Designing a small helical binder for tetracycline repressor protein class E

The binder covered a patch of the Amycolatopsis tetracycline repressor protein class E made of a helix end and the loop following it, together with polar and charged residues from earlier in the chain. All structures and binding effects described here were computed, and none was measured.

Target sequence: MLKTALAILRQYGLADLSMRRVATELEVRPSALYWHFTNKQALLTAMADTVLSGVAPRSPRMRWDRQLERLAVDLRAALLAVTDGAELVSISQASGLSSAAVGDHLVAAARRGGLSARDAAAVRTAVWQLVIGLTIEQQTRAQMAGIGALPPSDREFDREFADGLALILDGARHRLPGEGQ

Starting binder, 69 residues: SEEEELDAKVQDLGQRIWFLYKANGPSVREAYQYVKKLAAEYRSVDDFEKKKEIGKEIEEIVEKLEAEQ

In silico complex, binder last:
Amino acid sequence: MLKTALAILRQYGLADLSMRRVATELEVRPSALYWHFTNKQALLTAMADTVLSGVAPRSPRMRWDRQLERLAVDLRAALLAVTDGAELVSISQASGLSSAAVGDHLVAAARRGGLSARDAAAVRTAVWQLVIGLTIEQQTRAQMAGIGALPPSDREFDREFADGLALILDGARHRLPGEGQ
Amino acid sequence: SEEEELDAKVQDLGQRIWFLYKANGPSVREAYQYVKKLAAEYRSVDDFEKKKEIGKEIEEIVEKLEAEQ
Repeated sequence: MLKTALAILRQYGLADLSMRRVATELEVRPSALYWHFTNKQALLTAMADTVLSGVAPRSPRMRWDRQLERLAVDLRAALLAVTDGAELVSISQASGLSSAAVGDHLVAAARRGGLSARDAAAVRTAVWQLVIGLTIEQQTRAQMAGIGALPPSDREFDREFADGLALILDGARHRLPGEGQ
Repeated sequence: SEEEELDAKVQDLGQRIWFLYKANGPSVREAYQYVKKLAAEYRSVDDFEKKKEIGKEIEEIVEKLEAEQ
């Protein structure tokens, strides 16, 4: 069920996703889907959790700031891998287990680096919002350009992401004793 | 120029159908996908008369959808 719902999302986007559409693609009655998902929001939350499921720390030997960078890159890649992925995660993040887990990974990396709880939460928020906000904009503008609603963009979203992330990491390093000279 | 005016009109039509699709989803999907193909064709041709024909087709589709809403 989730695989089919994600395939619809990848091909058509979030606006075209419905319980009826998913049931049709699975060749089942809608009642079969409601057995697993109470409503569309429950399905969307499960889809978002699947999109984010691979975003986790890789190596315990990685430097804390490199681990923050890797998590941010992997999060962005996960969202870009599906049409409307950032919008999907954004609307589901309050109830999403994987969204909470990614946030916890960001905090844990910052804490391992020696940041206070307050500063670690701030780093998590800055990284999360940079990735979600920029990816929503990137995906929206690409869709609008594809329908002729915007001229082709000269924006380099990869560069903007890298520069924004570098600034956040620099700020995080400067919060440590002896780093902010 | 006439081409700049046509480009602006096609861009406006693109915005109108994009918002219809975001608001209405599946009920406008077929028309949205077809306009997407026309918009790509519009950008790929150099012949102004062909651009006008494509723009007119996009306009007819968008206006028909708007009348149905």

In the starting model, the binder's first two helices gathered around target Ile147, while binder Lys22 and Arg29 formed salt bridges with target Glu87 and Asp16. Each design was made from, and compared with, the best one so far, called the reference.

Q15I+K36N+A39V+R43V was predicted to bind far more weakly. Binder Gln15 and Arg43 had hydrogen-bonded to the target backbone at Ala149 and Ala145, which isoleucine and valine side chains cannot do, and binder Ala39 had rested against target Ile147. No reliable complex emerged, so the cause remained uncertain.

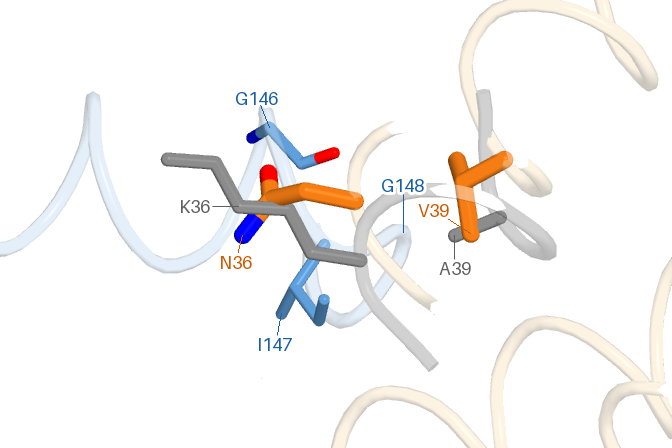
A39V and K36N near target Gly146, Ile147 and Gly148, with old side chains in gray, new ones in orange and target residues in blue. Each close-up shows one of several predicted models, with close polar atoms joined by dashes; the text follows the consensus of the predictions, so the two can differ.

With Q11M+W18F+P26S+A39S the modelled interface improved, and this design became the reference. Binder Met11 extended the glutamine's contact with target Ala149 to Leu150 and Pro151, a nonpolar stretch suited to methionine. On the first helix, Phe18 kept the tryptophan's contacts with target Met144 and Ile147, trading Thr140 for Gln143. On the second, the backbone of Ser26 hydrogen-bonded to target Asp16, where proline had only packed, and Ser39 added a hydrogen bond to the backbone of target Ile147. No single edit could be credited.

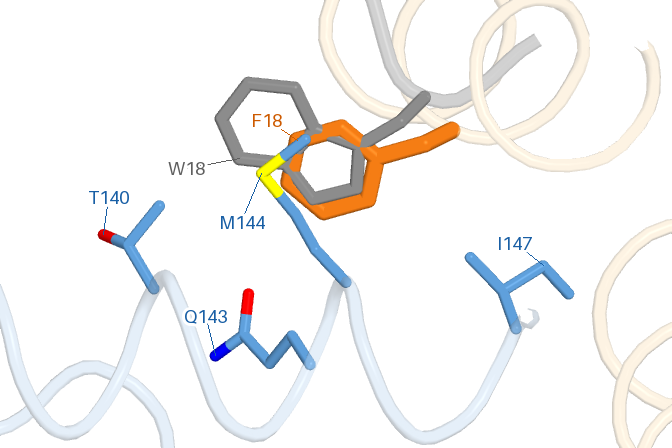
W18F beside target Thr140, Gln143, Met144 and Ile147.

F18N+Y21I+R29I+Y32M was expected to reduce affinity sharply, and yielded no dependable binding mode. It removed the binder's Phe18 and Tyr32 rings from target Ile147, the Tyr21 hydrogen bond to the backbone of target Tyr12, and the Arg29 salt bridge with target Asp16. Any of these losses could have mattered.

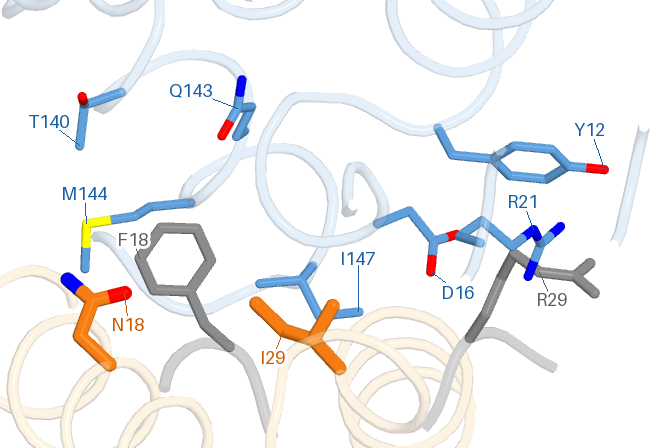
F18N and R29I laid onto the earlier design's pose, near target Tyr12, Asp16, Met144 and Ile147.

M11W+F18I+S26K+K36E underperformed badly in silico and could not be placed on the target with confidence. Tryptophan may have been too bulky for binder position 11, beside target Leu150 and Pro151, and isoleucine may have covered target Met144 less well than the Phe18 ring. Binder Ser26 had touched target Asp16 through its backbone, and Lys36 had only grazed the target.

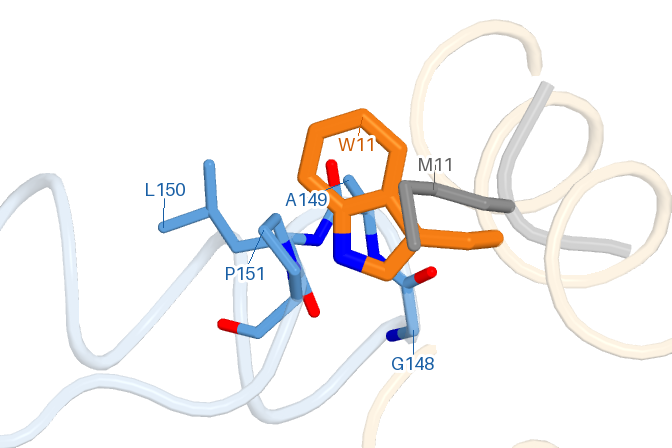
M11W laid onto the earlier design's pose, beside target Ala149, Leu150 and Pro151.

The modelled interface deteriorated with S1G+G14N+K36D+R43M. Binder Asn14 hydrogen-bonded to the backbone of target Ile147 and Gly148, which glycine had hardly engaged, and binder Asp36 packed against Ile147. However, binder Ile17, Phe18 and Val35 lost that isoleucine, and Met43 lacked the arginine's hydrogen bond. Position 1 lay outside the interface. The new polar contacts apparently did not repay these losses.

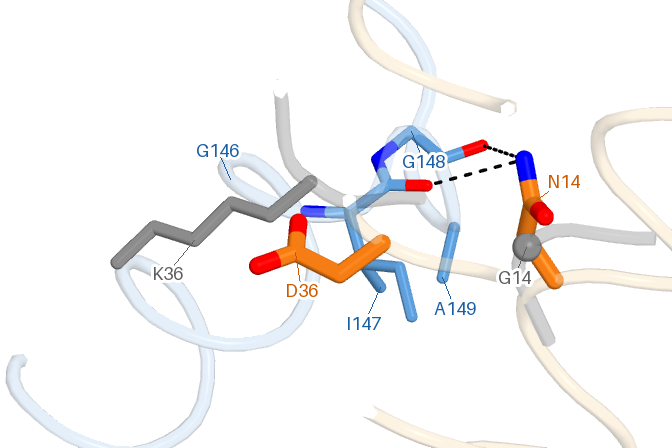
G14N and K36D near target Gly146, Ile147, Gly148 and Ala149.

N24H+Y34K+L65A was predicted to be helpful and was carried forward as the reference. None of these binder positions touched the target consistently before or after, so the contacts did not explain the gain.

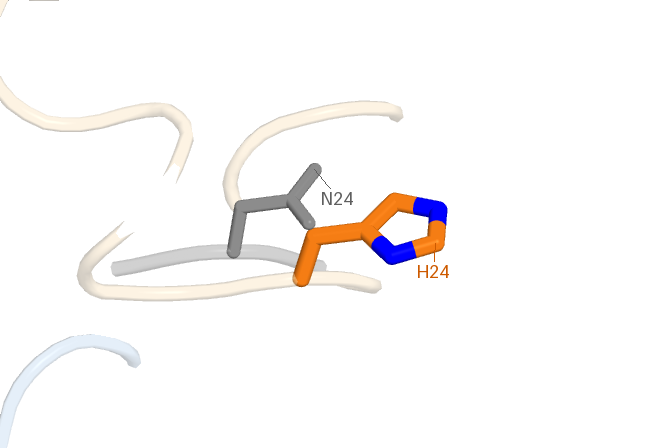
N24H, with no target residue close enough to be drawn.

F18L+F19M+Y32H was predicted to be very harmful. Binder Leu18 still reached target Met144 and Ile147 but not Gln143, Met19 lost the phenylalanine's contact with Met144, and His32 stayed on Ile147. Elsewhere, binder Gln15 let go of target Ala149, and binder Lys22 lost a salt bridge it had by then formed with target Asp84, gaining a hydrogen bond to Gln143. Thinner aromatic cover over the target helix may have unsettled these neighbours.

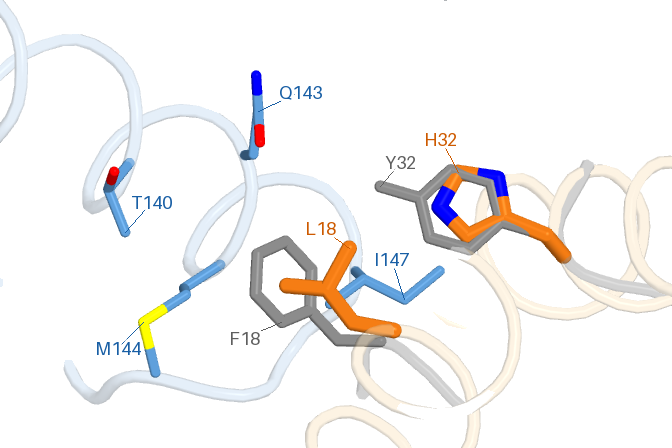
F18L and Y32H beside target Thr140, Gln143, Met144 and Ile147.

K22V+K36L+R43M+F48L was expected to reduce affinity greatly, with no trustworthy pose. Valine could not replace binder Lys22's salt bridges to target Asp84 and Glu87, nor methionine the hydrogen bond from Arg43 to target Ala145. These seemed likelier causes than the edits at binder Lys36, which skimmed the target, or Phe48, which had no steady contact.

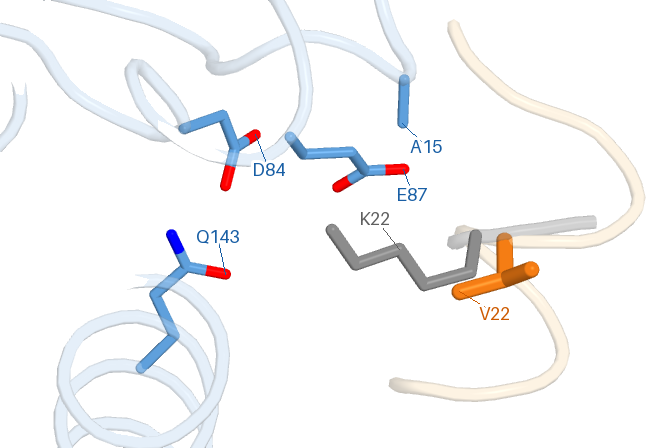
K22V laid onto the earlier design's pose, near target Asp84, Glu87 and Gln143.

M11K+G14L+R29Y was predicted to bind much more weakly. Binder Lys11 kept target Ala149 but lost Leu150 and Pro151, and binder Tyr29 packed against target Tyr12 and Asp16 without the salt bridge. Binder Leu14 lay on target Gly148 and Ala149, while binder Ile17, Val35 and Ser39 lost their packing on target Ile147. Despite some new contacts elsewhere, the leucine may have wedged the loop away.

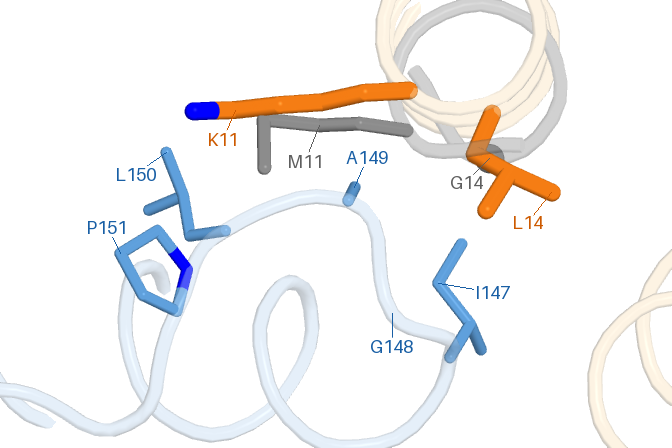
M11K and G14L along the target stretch from Ile147 to Pro151.

F18Y+S26K+K36V+S39L was predicted to be harmless but no better, so the reference stayed. Binder Tyr18 gained target Thr140 and a hydrogen bond to Gln143 while leaving Ile147. Binder Val36 and Leu39 packed on that isoleucine, though without the serine's hydrogen bond. Binder Lys26 came near the like charge of target Arg20, and binder Tyr21 lost its bond to target Tyr12. Gains and losses may have cancelled.

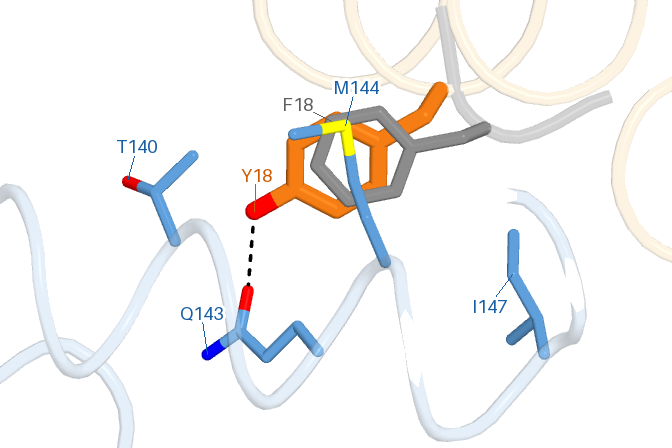
F18Y beside target Thr140, Gln143, Met144 and Ile147.

M11Q+G14S+A65L underperformed in silico. Returning binder position 11 to glutamine gave up target Leu150 and Pro151. Binder Ser14 packed against the target loop and hydrogen-bonded to the backbone of Ile147, while binder Ile17 and Arg43 lost contacts. Position 65 stayed off the interface. Because two edits undid parts of earlier gains, serine could not be blamed alone.

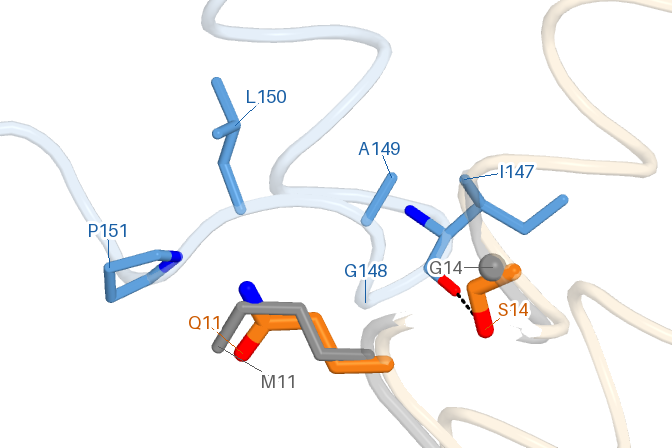
M11Q and G14S near target Ile147, Ala149, Leu150 and Pro151.

With Q15M+R29I+R43M the modelled interface deteriorated severely. Binder Met15 still packed on target Ala149 and Ile29 on target Tyr12 and Asp16, while Met43 only brushed target Ala145. The backbone hydrogen bonds and the salt bridge at these positions were gone, suggesting that nonpolar contact was a poor substitute.

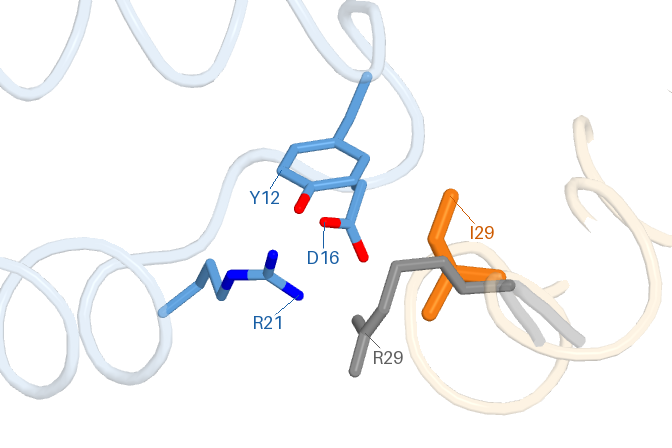
R29I near target Tyr12, Asp16 and Arg21.

Q15Y+F18S+Y21K was predicted to be highly harmful, and no convincing complex formed. It replaced binder Gln15, which had bonded to target Ala149, and removed the rings that had covered target Met144 (Phe18) and Ala15 (Tyr21). Serine probably offered too little nonpolar surface, although its effect was not isolated.

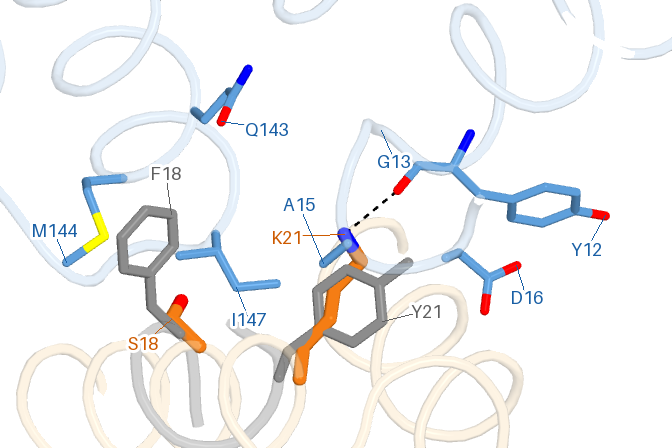
Y21K and F18S near target Tyr12, Ala15, Asp16, Met144 and Ile147.

Q15M+Y32S+R43L fell far behind the reference in silico. Binder Met15 added packing on target Met144 but lost the bond to Ala149, Ser32 scarcely reached target Ile147, and Leu43 had no steady contact. Binder Lys22 also lost target Asp84, and binder Arg29 no longer packed on target Asp16, which suggested a wider loosening.

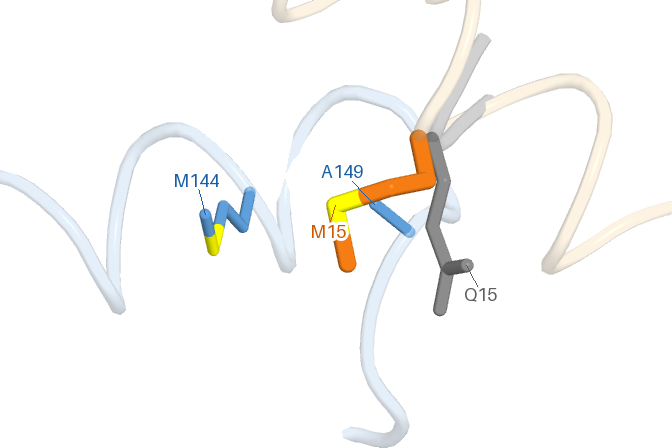
Q15M beside target Met144 and Ala149.

G14A was expected to enhance affinity and became the reference. Where binder Gly14 had made only glancing contact, the added methyl group packed against target Ile147, Gly148 and Ala149, and binder Phe18 gained target Thr140. The gain came even though binder Ile17 and Ser39 stopped packing on Ile147 and Arg43 lost its bond to target Ala145. Alanine probably filled a small gap, and may also have steadied the helix.

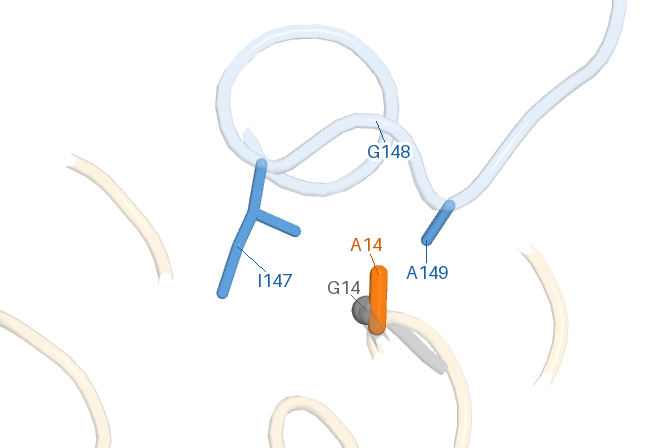
G14A beside target Ile147, Gly148 and Ala149.

E30D+Q33M+F48L left predicted binding essentially unchanged and was not kept. These binder positions, on the second and third helices, had no steady target contact in either form.

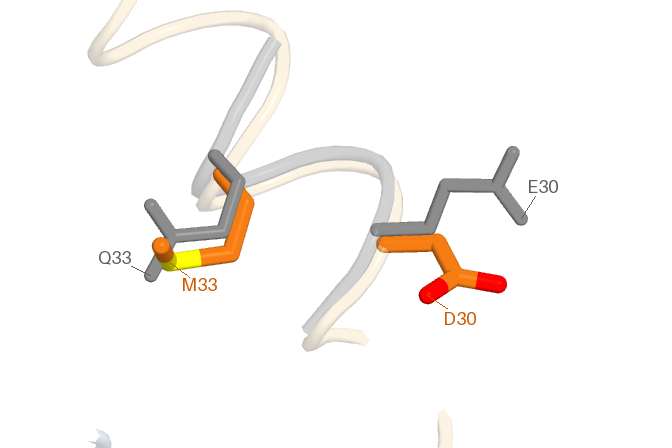
Q33M and E30D, with no target residue near enough to be drawn.

K22Y was predicted to bind more weakly. Binder Tyr22 hydrogen-bonded to target Glu87, whereas lysine had formed salt bridges with both Asp84 and Glu87. This lone edit suggested that the acidic pair preferred a positive charge to a neutral donor.

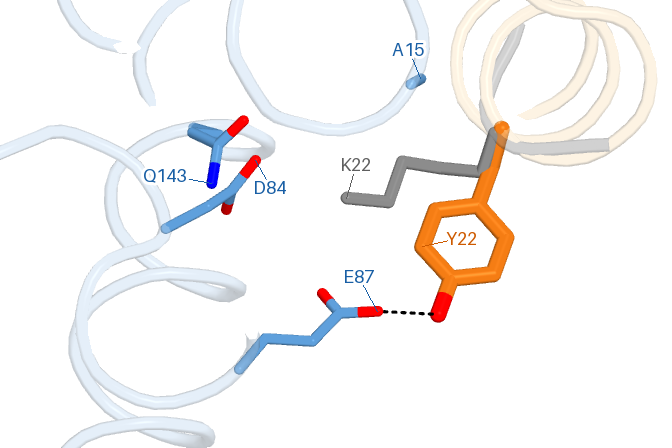
K22Y near target Asp84, Glu87 and Gln143.

S44A was predicted to be harmless, with no real gain, and the reference stayed. Neither side chain at this binder position engaged the target consistently.

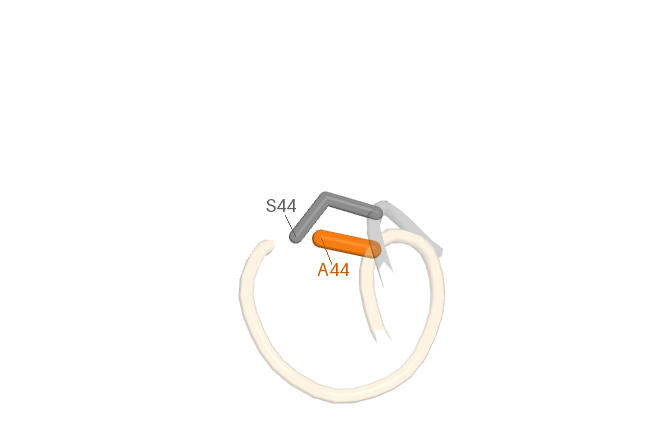
S44A, with no target residue close enough to be drawn.

The best design carried Q11M+G14A+W18F+N24H+P26S+Y34K+A39S+L65A. It far outperformed the start in silico, and its interface was modelled with confidence.

Final binder: SEEEELDAKVMDLAQRIFFLYKAHGSSVREAYQKVKKLSAEYRSVDDFEKKKEIGKEIEEIVEKAEAEQ

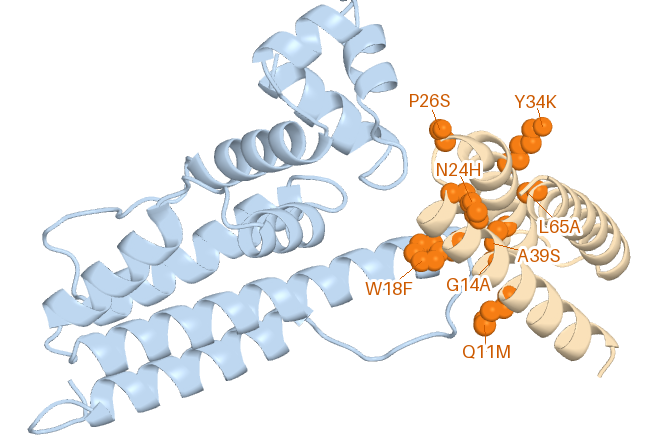
The whole final complex, with the target in pale blue, the binder in pale orange and side chains that differ from the start as orange spheres.

The predictions favored nonpolar cover over target Met144 and Ile147, supplied by binder Phe18, Phe19, Tyr32 and Val35. Position 18 appeared to need an aromatic ring: tyrosine was tolerated, while every design with a nonaromatic residue there fared far worse, always alongside other edits. Along the target loop, the models favored methionine at binder position 11, reaching Leu150 and Pro151, and alanine at 14, the only gain traced to a single edit. Larger residues at 14 appeared only in designs that underperformed.

Around this core, the predictions favored keeping binder Lys22 against target Asp84 and Glu87, binder Arg29 against target Asp16 despite nearby target Arg21, and the hydrogen bonds from binder Gln15 and Tyr21 to the target backbone. Binder positions 26, 36 and 39 seemed more permissive. The role of binder Arg43 stayed unresolved, since every design replacing it underperformed, yet the best design lacked its hydrogen bond. Above all, the models argued against stripping the binder's interface rings or trading its salt bridges and hydrogen bonds for nonpolar contact alone.